Fitting a nanobody to a helix and a strand of Csa3

How does a protein grip a surface that mixes opposite charges, oily side chains and exposed backbone? This site on the Csa3 CRISPR-associated Rossmann-like domain-containing protein from Sulfolobaceae offers all three, across a helix, a strand and their neighbouring loops. Our binder is a nanobody. Structures and binding effects alike come from a computer model, and none is measured.

Target sequence: MKVLVLSLGFTVEYLVRIISTRGTSDVEKIIIFTSFGEDPLSRKRAEDTINYAKDYLSKAGLNYEIKALDISKSFLNVVLQIAETLKKYNEMEIYILGGMRLFALSLYYYGLVAKSLNKNVKVILYTEDMSLIGELPLTIPEKLKDEEIKILKVIENQKSLKDIAKSLNKSISTISKQMDSLEENKLVECQKIGNLKQCKITELGKILLQLEDKNV

Starting nanobody: QVQLVESGGGLVQAGDSLRVSCAGSGFPSRILGMGWFRQAPGKEREFVASILFVSDTHYADSVRGRFTISRDNAESMMYLQMNSLKPEDTAVYYCAASSSIPNDPEDPDAYAYWGQGTQVTVSS

Backbone model:
Amino acid sequence: MKVLVLSLGFTVEYLVRIISTRGTSDVEKIIIFTSFGEDPLSRKRAEDTINYAKDYLSKAGLNYEIKALDISKSFLNVVLQIAETLKKYNEMEIYILGGMRLFALSLYYYGLVAKSLNKNVKVILYTEDMSLIGELPLTIPEKLKDEEIKILKVIENQKSLKDIAKSLNKSISTISKQMDSLEENKLVECQKIGNLKQCKITELGKILLQLEDKNV
Amino acid sequence: QVQLVESGGGLVQAGDSLRVSCAGSGFPSRILGMGWFRQAPGKEREFVASILFVSDTHYADSVRGRFTISRDNAESMMYLQMNSLKPEDTAVYYCAASSSIPNDPEDPDAYAYWGQGTQVTVSS
Repeated sequence: MKVLVLSLGFTVEYLVRIISTRGTSDVEKIIIFTSFGEDPLSRKRAEDTINYAKDYLSKAGLNYEIKALDISKSFLNVVLQIAETLKKYNEMEIYILGGMRLFALSLYYYGLVAKSLNKNVKVILYTEDMSLIGELPLTIPEKLKDEEIKILKVIENQKSLKDIAKSLNKSISTISKQMDSLEENKLVECQKIGNLKQCKITELGKILLQLEDKNV
Repeated sequence: QVQLVESGGGLVQAGDSLRVSCAGSGFPSRILGMGWFRQAPGKEREFVASILFVSDTHYADSVRGRFTISRDNAESMMYLQMNSLKPEDTAVYYCAASSSIPNDPEDPDAYAYWGQGTQVTVSS
């Protein structure tokens, strides 16, 4: 059973859209983080959105917890507040919605830390117009080895293992082993088409190549 | 250090009014819920009233219409105005606070922070 983690801004329709689109059959609890300014207008808006969220979740028969983050504190203190709430859960999906940058960054940073500690976590990003951006990466790949740089440079658009091996003057078995490692690290994507394994560089692979290729 | 400090308890006659207050400090996060619980000798702690966020109030049936909970958002202060007091209201009154909006505000397990209590005694 999973925990869903969301941020709640001034507009609750994002909560309803995510819940209805994702479904809740495998969800044990929904954790909602919010924050608000001290002025009466900000507090009134927060109260209205919190009450609407409570009513929606209660009528849907969902377990929930709504917490306010103290965003007057440092960035890592805000992450600590998130961690204090989430530490007892091992399987979660974190939905980052538009709005406050501090929320987005703090939730994503928590996701990175939780993943590094082998928790089962996903971080999913939406834009303010509720377009799904997708799942954010939670692993930072290790430095590329010189041979991995050579392989990524040769792929261009898409290449078979046979063509990559030919271009680098290496055996197919050597390239296959190196490609398995690159694919495990999500730097390439491969699929079998007929008798040929076709591989292409991922966007993550392109980022590392840009940063680590000394001749760029 | 989190602290909740109750004040305003005392001895009163049946039918009198009394106001108790709770001052909170040192919270590591914002407080979204506050409540009053009471415990008479030999009995379990029972819910009295709660206020969630700004104005979402809940009352036990035994006090509804007689007690009023309120909160000063700026200073983490909470008040319980107790009117038409009865001998049955005699108890230690505890202030409680939560950094979450609980599913069940009447459940004492929903509150992470507790005061030491203030005695309210209503004589006949």

Numbering runs sequentially along each chain, without an antibody scheme. Each step mutates the incumbent, the best nanobody so far, and is judged against it.

Problem: Binder Leu32, in CDR1, rests against target Phe36, Ile66, Lys67 and Ala68. What does Leu32→Arg do?

Solution: The predicted effect is negative, and the model finds no reliable binding arrangement. A long, charged side chain probably suits this largely hydrophobic patch poorly. Leucine stays.

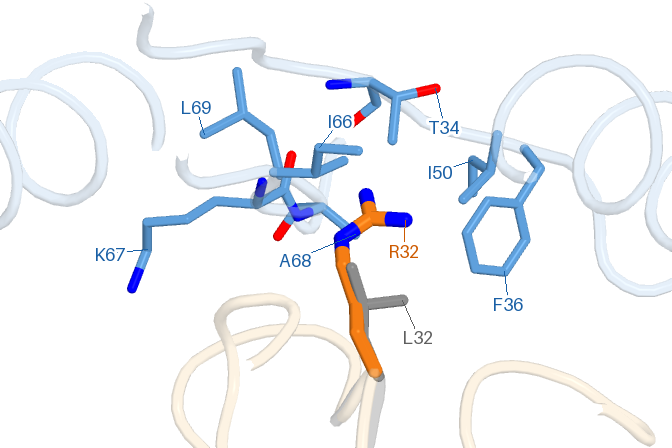
Leu32→Arg, overlaid on the earlier design's pose near target Phe36, Ile66 and Ala68, with the old side chain gray, the new one orange and target residues blue. Dashes in these pictures mark polar contacts in a single prediction; the discussion ignores those that don't recur across predictions.

Problem: Ser29, in CDR1, only grazes target Ala68, Asp70 and Gln81. How does Ser29→Ala fare?

Solution: The modelled interface is about as good as before. Alanine makes no lasting contact, suggesting that the hydroxyl contributes little here. The incumbent stands.

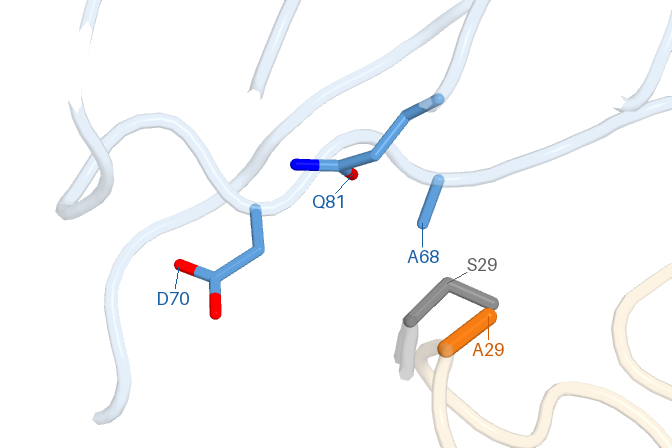
Ser29→Ala beside target Ala68, Asp70 and Gln81.

Problem: Arg30, in CDR1, lies against target Phe36, Ala68 and Asp70, hydrogen-bonds to the Phe36 backbone and forms a salt bridge with Glu38, close to the like-charged Arg43. Ile101, in CDR3, touches target Lys54 and pairs backbones with Ile66. What follows from Arg30→Trp/Ile101→Tyr?

Solution: The modelled interaction gets weaker, with no trustworthy pose to inspect. Either aromatic ring might be hard to accommodate, and neither is kept.

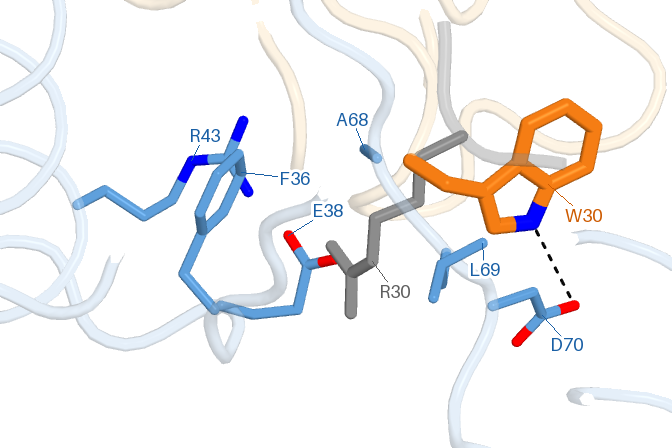
Arg30→Trp among target Phe36, Glu38, Arg43 and Asp70.

Problem: Leu52, in CDR2, just brushes Lys54 on the target helix. What happens with Leu52→Asp?

Solution: The modelled interface improves, and this becomes the incumbent. Asp52 forms a salt bridge with that lysine, which binder Asp56 also engages. Binder Val54 gains contact with target Ile50, Asn51 and Lys54, while Ser55 loses a hydrogen bond to target Glu47. Replacing a marginal contact with a charge pair likely drives the gain.

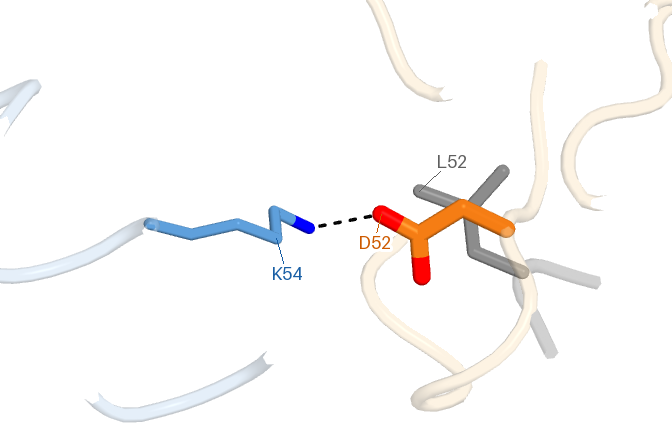
Leu52→Asp next to target Lys54.

Problem: Arg30 now touches target Phe36 and pairs with Glu38, still near Arg43. Does Arg30→Met matter?

Solution: The predicted effect is neutral. Methionine only skims target Ala68 and Asp70. Losing the salt bridge may be offset by relief from repulsion with Arg43. Arginine remains.

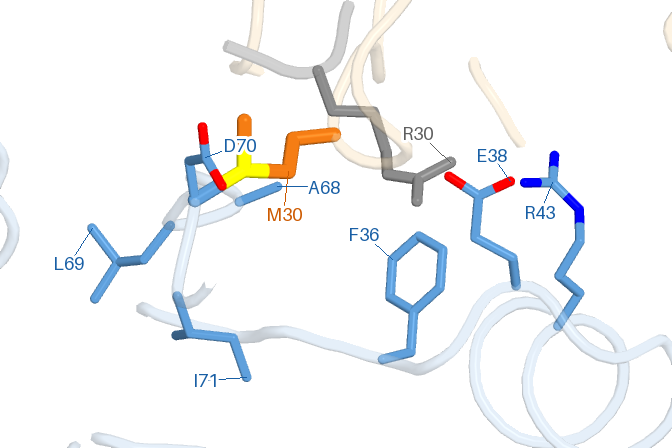
Arg30→Met with target Phe36, Glu38, Arg43, Ala68 and Asp70.

Problem: Arg30 has those same partners, while Asn103, in CDR3, nestles against target Asn63 and Tyr64, hydrogen-bonding to the former and pairing backbones with the latter. What about Arg30→Thr/Asn103→Ser?

Solution: The modelled interaction gets stronger, so both mutations go forward. Thr30 settles against target Ala68, Leu69 and Asp70, and Ser29 reaches target Glu38. Ser103 retains the asparagine's contacts and adds a hydrogen bond to the Tyr64 backbone. Short polar side chains may fit well at both sites, but the credit cannot be divided.

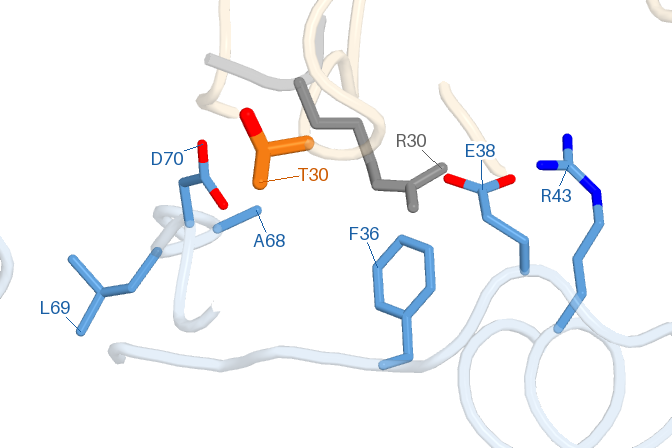
Arg30→Thr near target Ala68, Leu69 and Asp70.

Problem: Pro102, in CDR3, makes only glancing contact with target Tyr64 and Glu65. What does Pro102→Thr bring?

Solution: The predicted effect is positive, and threonine joins the incumbent. It leans on Glu65, perhaps because removing the proline ring lets the loop follow the target strand more closely. CDR1 shifts too: Ser29 trades target Glu38 for Asp70, and Thr30 trades Ala68 and Asp70 for Phe36.

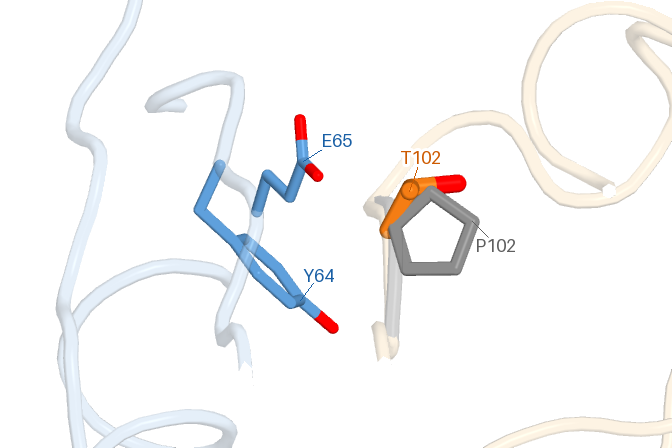
Pro102→Thr alongside target Tyr64 and Glu65.

Problem: Ile101 still touches target Lys54 and pairs backbones with Ile66. How does Ile101→Tyr do alone?

Solution: The modelled interface deteriorates sharply. Tyrosine keeps those contacts and adds target Tyr64, but in CDR2, Phe53 loses target Arg43 and Ala46, and Val54 loses Glu47. The larger ring may lever that loop away from the helix, so isoleucine stays.

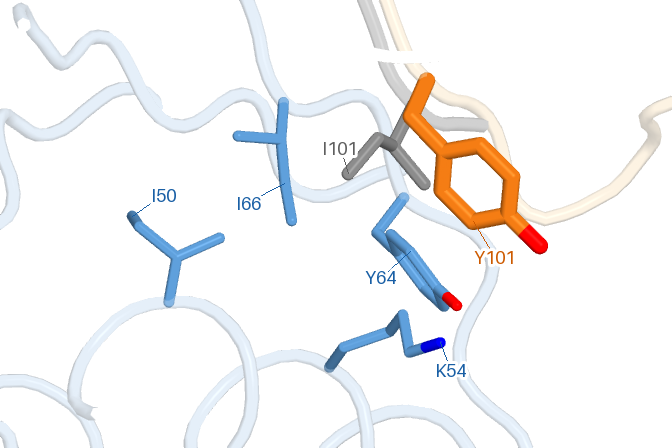
Ile101→Tyr among target Ile50, Lys54, Tyr64 and Ile66.

Problem: Ser100, in CDR3, sits against target Glu65 and Lys67 and hydrogen-bonds to Glu65. What comes of Ser100→Glu?

Solution: The modelled interaction gets much weaker, and the mutation is dropped. Glutamate touches both residues, but the hydrogen bond gives way to neighbouring negative charges, a likely source of repulsion. Thr102 also loses hold of Glu65.

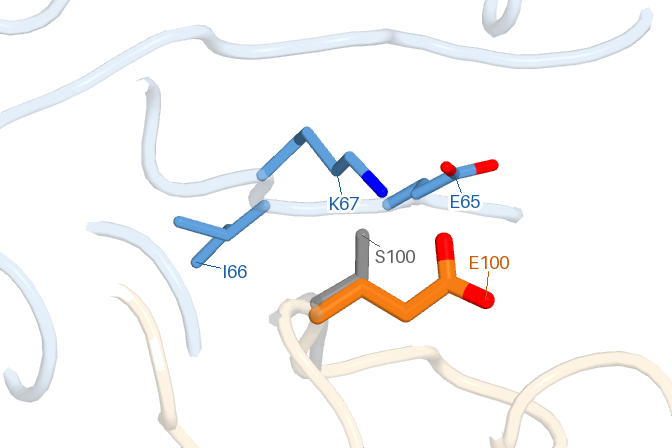
Ser100→Glu facing target Glu65 and Lys67.

Problem: With Ser100 still bonded to target Glu65 and touching Lys67, what does Ser100→Phe do?

Solution: Here the predicted effect is negative, though less severe than with glutamate. The ring lies against both residues, but the hydrogen bond and Thr102's contact again disappear. Together, these steps suggest that the small hydroxyl matters. Serine is retained.

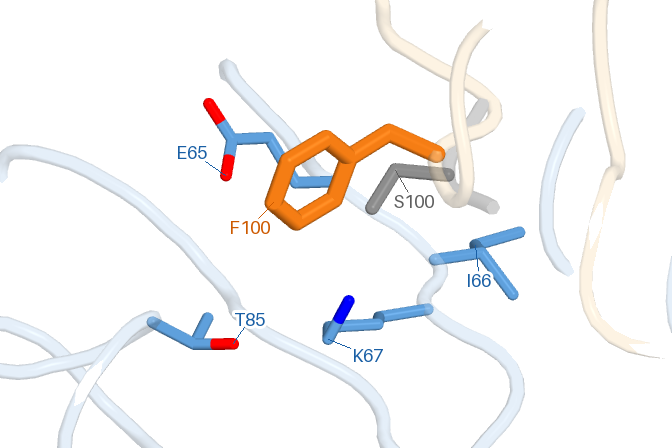
Ser100→Phe beside target Glu65, Lys67 and Thr85.

Problem: Binder Val54 contacts target Glu47, Ile50, Asn51 and Lys54. Ser103 touches target Asn63 and Tyr64, with hydrogen bonds to the Tyr64 backbone. What is the result of Val54→Ile/Ser103→Glu?

Solution: The modelled interface deteriorates, leaving the incumbent in place. Isoleucine no longer reaches target Lys54, and glutamate gives up the backbone pairing with Tyr64 while keeping another hydrogen bond there. Either loss could be responsible.

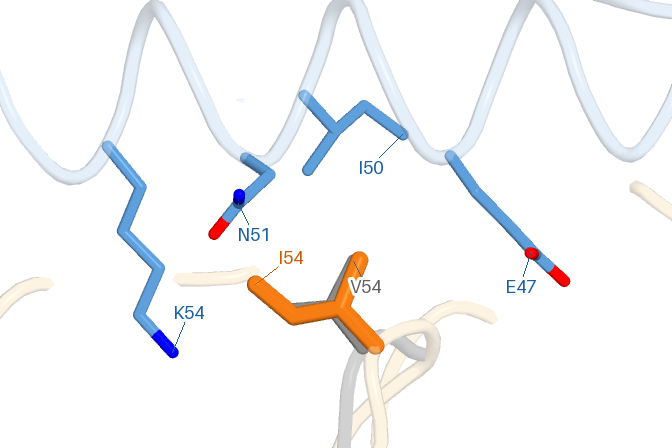
Val54→Ile against target Glu47, Ile50, Asn51 and Lys54.

Problem: Phe53 covers target Phe36, Arg43, Ala46, Glu47 and Ile50, with Val54 beside it on the helix. Ser99, in CDR3, hydrogen-bonds to target Lys67 and pairs backbones with Ala68. How does Phe53→Val/Val54→Asn/Ser99→Thr fare?

Solution: The modelled interaction gets stronger, and all three mutations are adopted. Val53 touches only Glu47, but Asn54 hydrogen-bonds to target Lys54 and the Glu47 backbone. Thr99 preserves the serine's contacts. The Ser29 backbone now bonds to target Arg43, and binder Arg71 no longer sits near that like charge. Better polar matching may outweigh the lost aromatic contact, though no mutation is isolated.

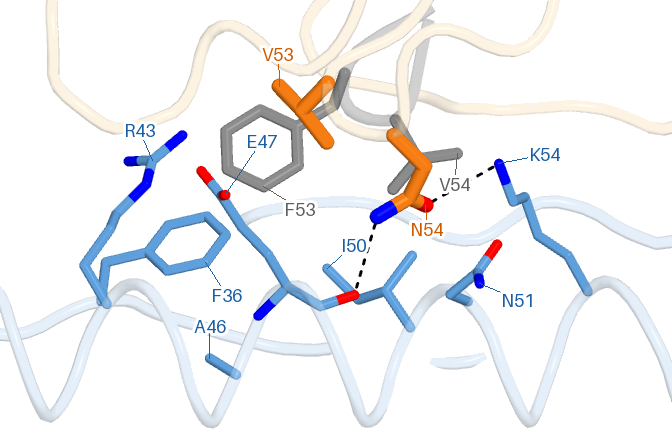
Phe53→Val/Val54→Asn near target Glu47, Ile50, Asn51 and Lys54.

Problem: Leu32 now rests on target Phe36, Ile66 and Ala68. What does Leu32→Met change?

Solution: The modelled interaction is essentially unchanged. Methionine keeps these partners and adds target Ile50, so the patch appears to tolerate another flexible hydrophobic side chain without rewarding its reach. Leucine remains.

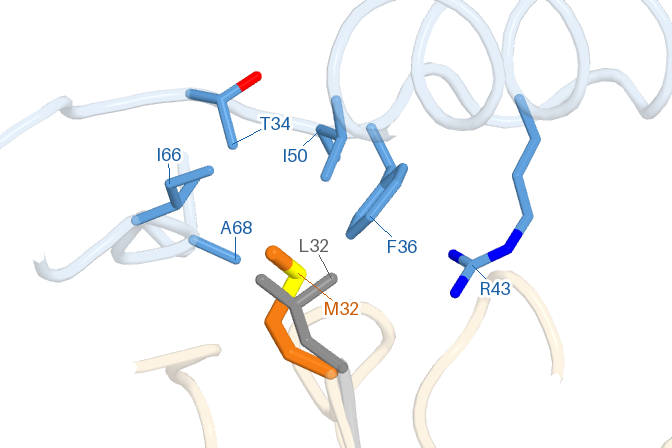
Leu32→Met among target Phe36, Ile50, Ile66 and Ala68.

Problem: Thr30 lies along target Ala68, Leu69 and Asp70. What follows from Thr30→Pro?

Solution: The predicted effect is negative, so threonine stays. Proline touches target Phe36 and Ala68 instead, and Ser29 loses its backbone bond to target Arg43. The rigid ring may restrict the shape of CDR1.

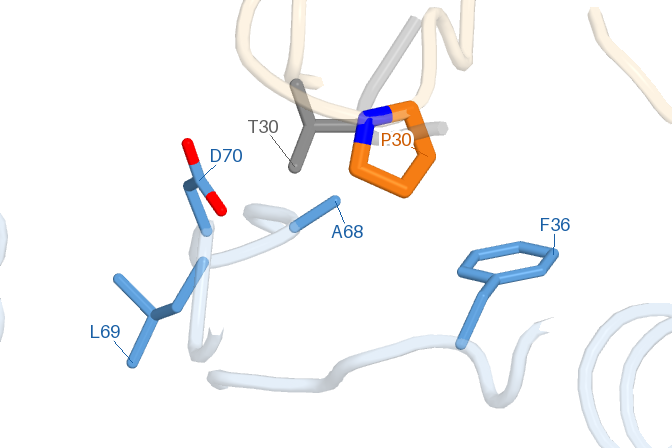
Thr30→Pro near target Phe36, Ala68, Leu69 and Asp70.

Problem: Leu32 contacts target Phe36, Ile66 and Ala68, Asp52 pairs with target Lys54, and Ser103 bonds to the target Tyr64 backbone. What happens with Leu32→Ile/Asp52→Pro/Ser103→Asp?

Solution: The modelled interface deteriorates badly, and the trio is discarded. Ile32 retains only Phe36, Pro52 has no stable partner, and Asn54 loses its hydrogen bonds. Asp103 preserves the serine's contacts, so the damage probably arises in CDR1 or CDR2, though the mutations are not tested separately.

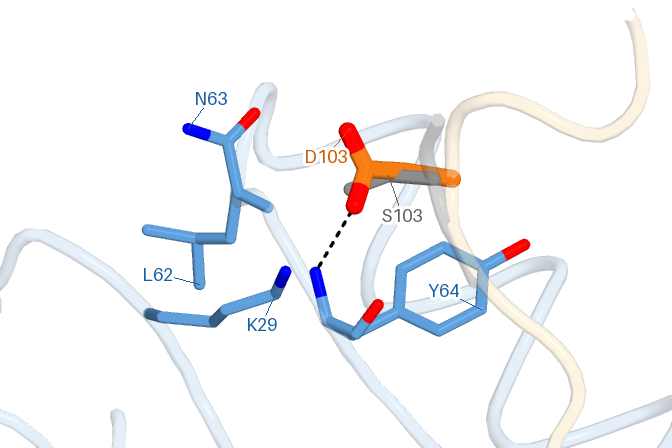
Ser103→Asp beside target Leu62, Asn63 and Tyr64.

Problem: Binder Asn54 hydrogen-bonds to target Lys54 and the Glu47 backbone, Thr102 touches target Glu65, and Ser103 pairs backbones with target Tyr64. What does Asn54→Leu/Thr102→Ser/Ser103→Asn do?

Solution: The modelled interaction gets weaker, and the incumbent holds. Leucine touches the helix without hydrogen bonds, and Val53 loses target Glu47. Ser102 still meets Glu65, while Asn103 gains a bond to target Asn63 but loses the backbone pairing. The missing hydrogen bonds are plausible causes.

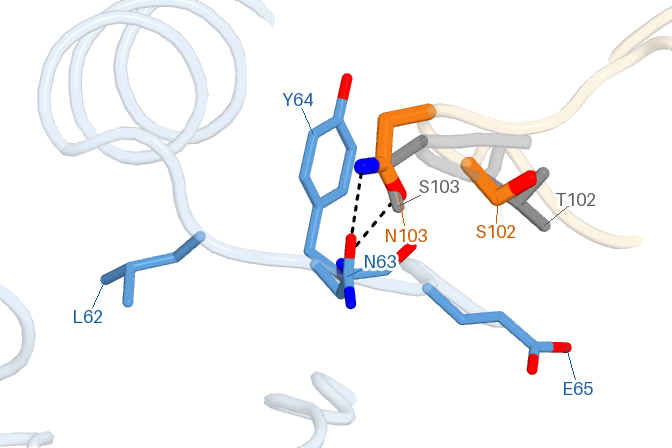
Thr102→Ser/Ser103→Asn along target Asn63, Tyr64 and Glu65.

The best design overall carries Arg30→Thr/Leu52→Asp/Phe53→Val/Val54→Asn/Ser99→Thr/Pro102→Thr/Asn103→Ser. Its modelled interface is far better than the starting one and is predicted with confidence.

Final nanobody: QVQLVESGGGLVQAGDSLRVSCAGSGFPSTILGMGWFRQAPGKEREFVASIDVNSDTHYADSVRGRFTISRDNAESMMYLQMNSLKPEDTAVYYCAASTSITSDPEDPDAYAYWGQGTQVTVSS

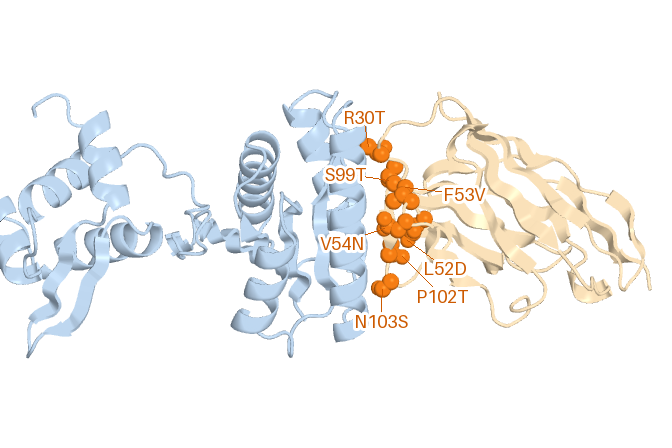
The final complex, with the target pale blue, the binder pale orange and side chains that differ from the start shown as orange spheres.

The predictions favor a CDR3 that runs along the target strand, with binder Thr99, Ile101 and Ser103 pairing backbones with target Ala68, Ile66 and Tyr64. Small hydroxyl-bearing residues suit binder positions 99, 100, 102 and 103, with the clearest evidence at 100 and 102. On the helix, they favor Asp52 and Asp56 around target Lys54, supported by Val53 and a hydrogen-bonding Asn54, although those two arrive only in combination. In CDR1, leucine or methionine at 32 covers the target's Phe36 patch, and threonine fits at 30.

The predictions argue against arginine at binder position 32, proline at 30, tyrosine at 101, and an acid or aromatic ring at 100, opposite target Glu65.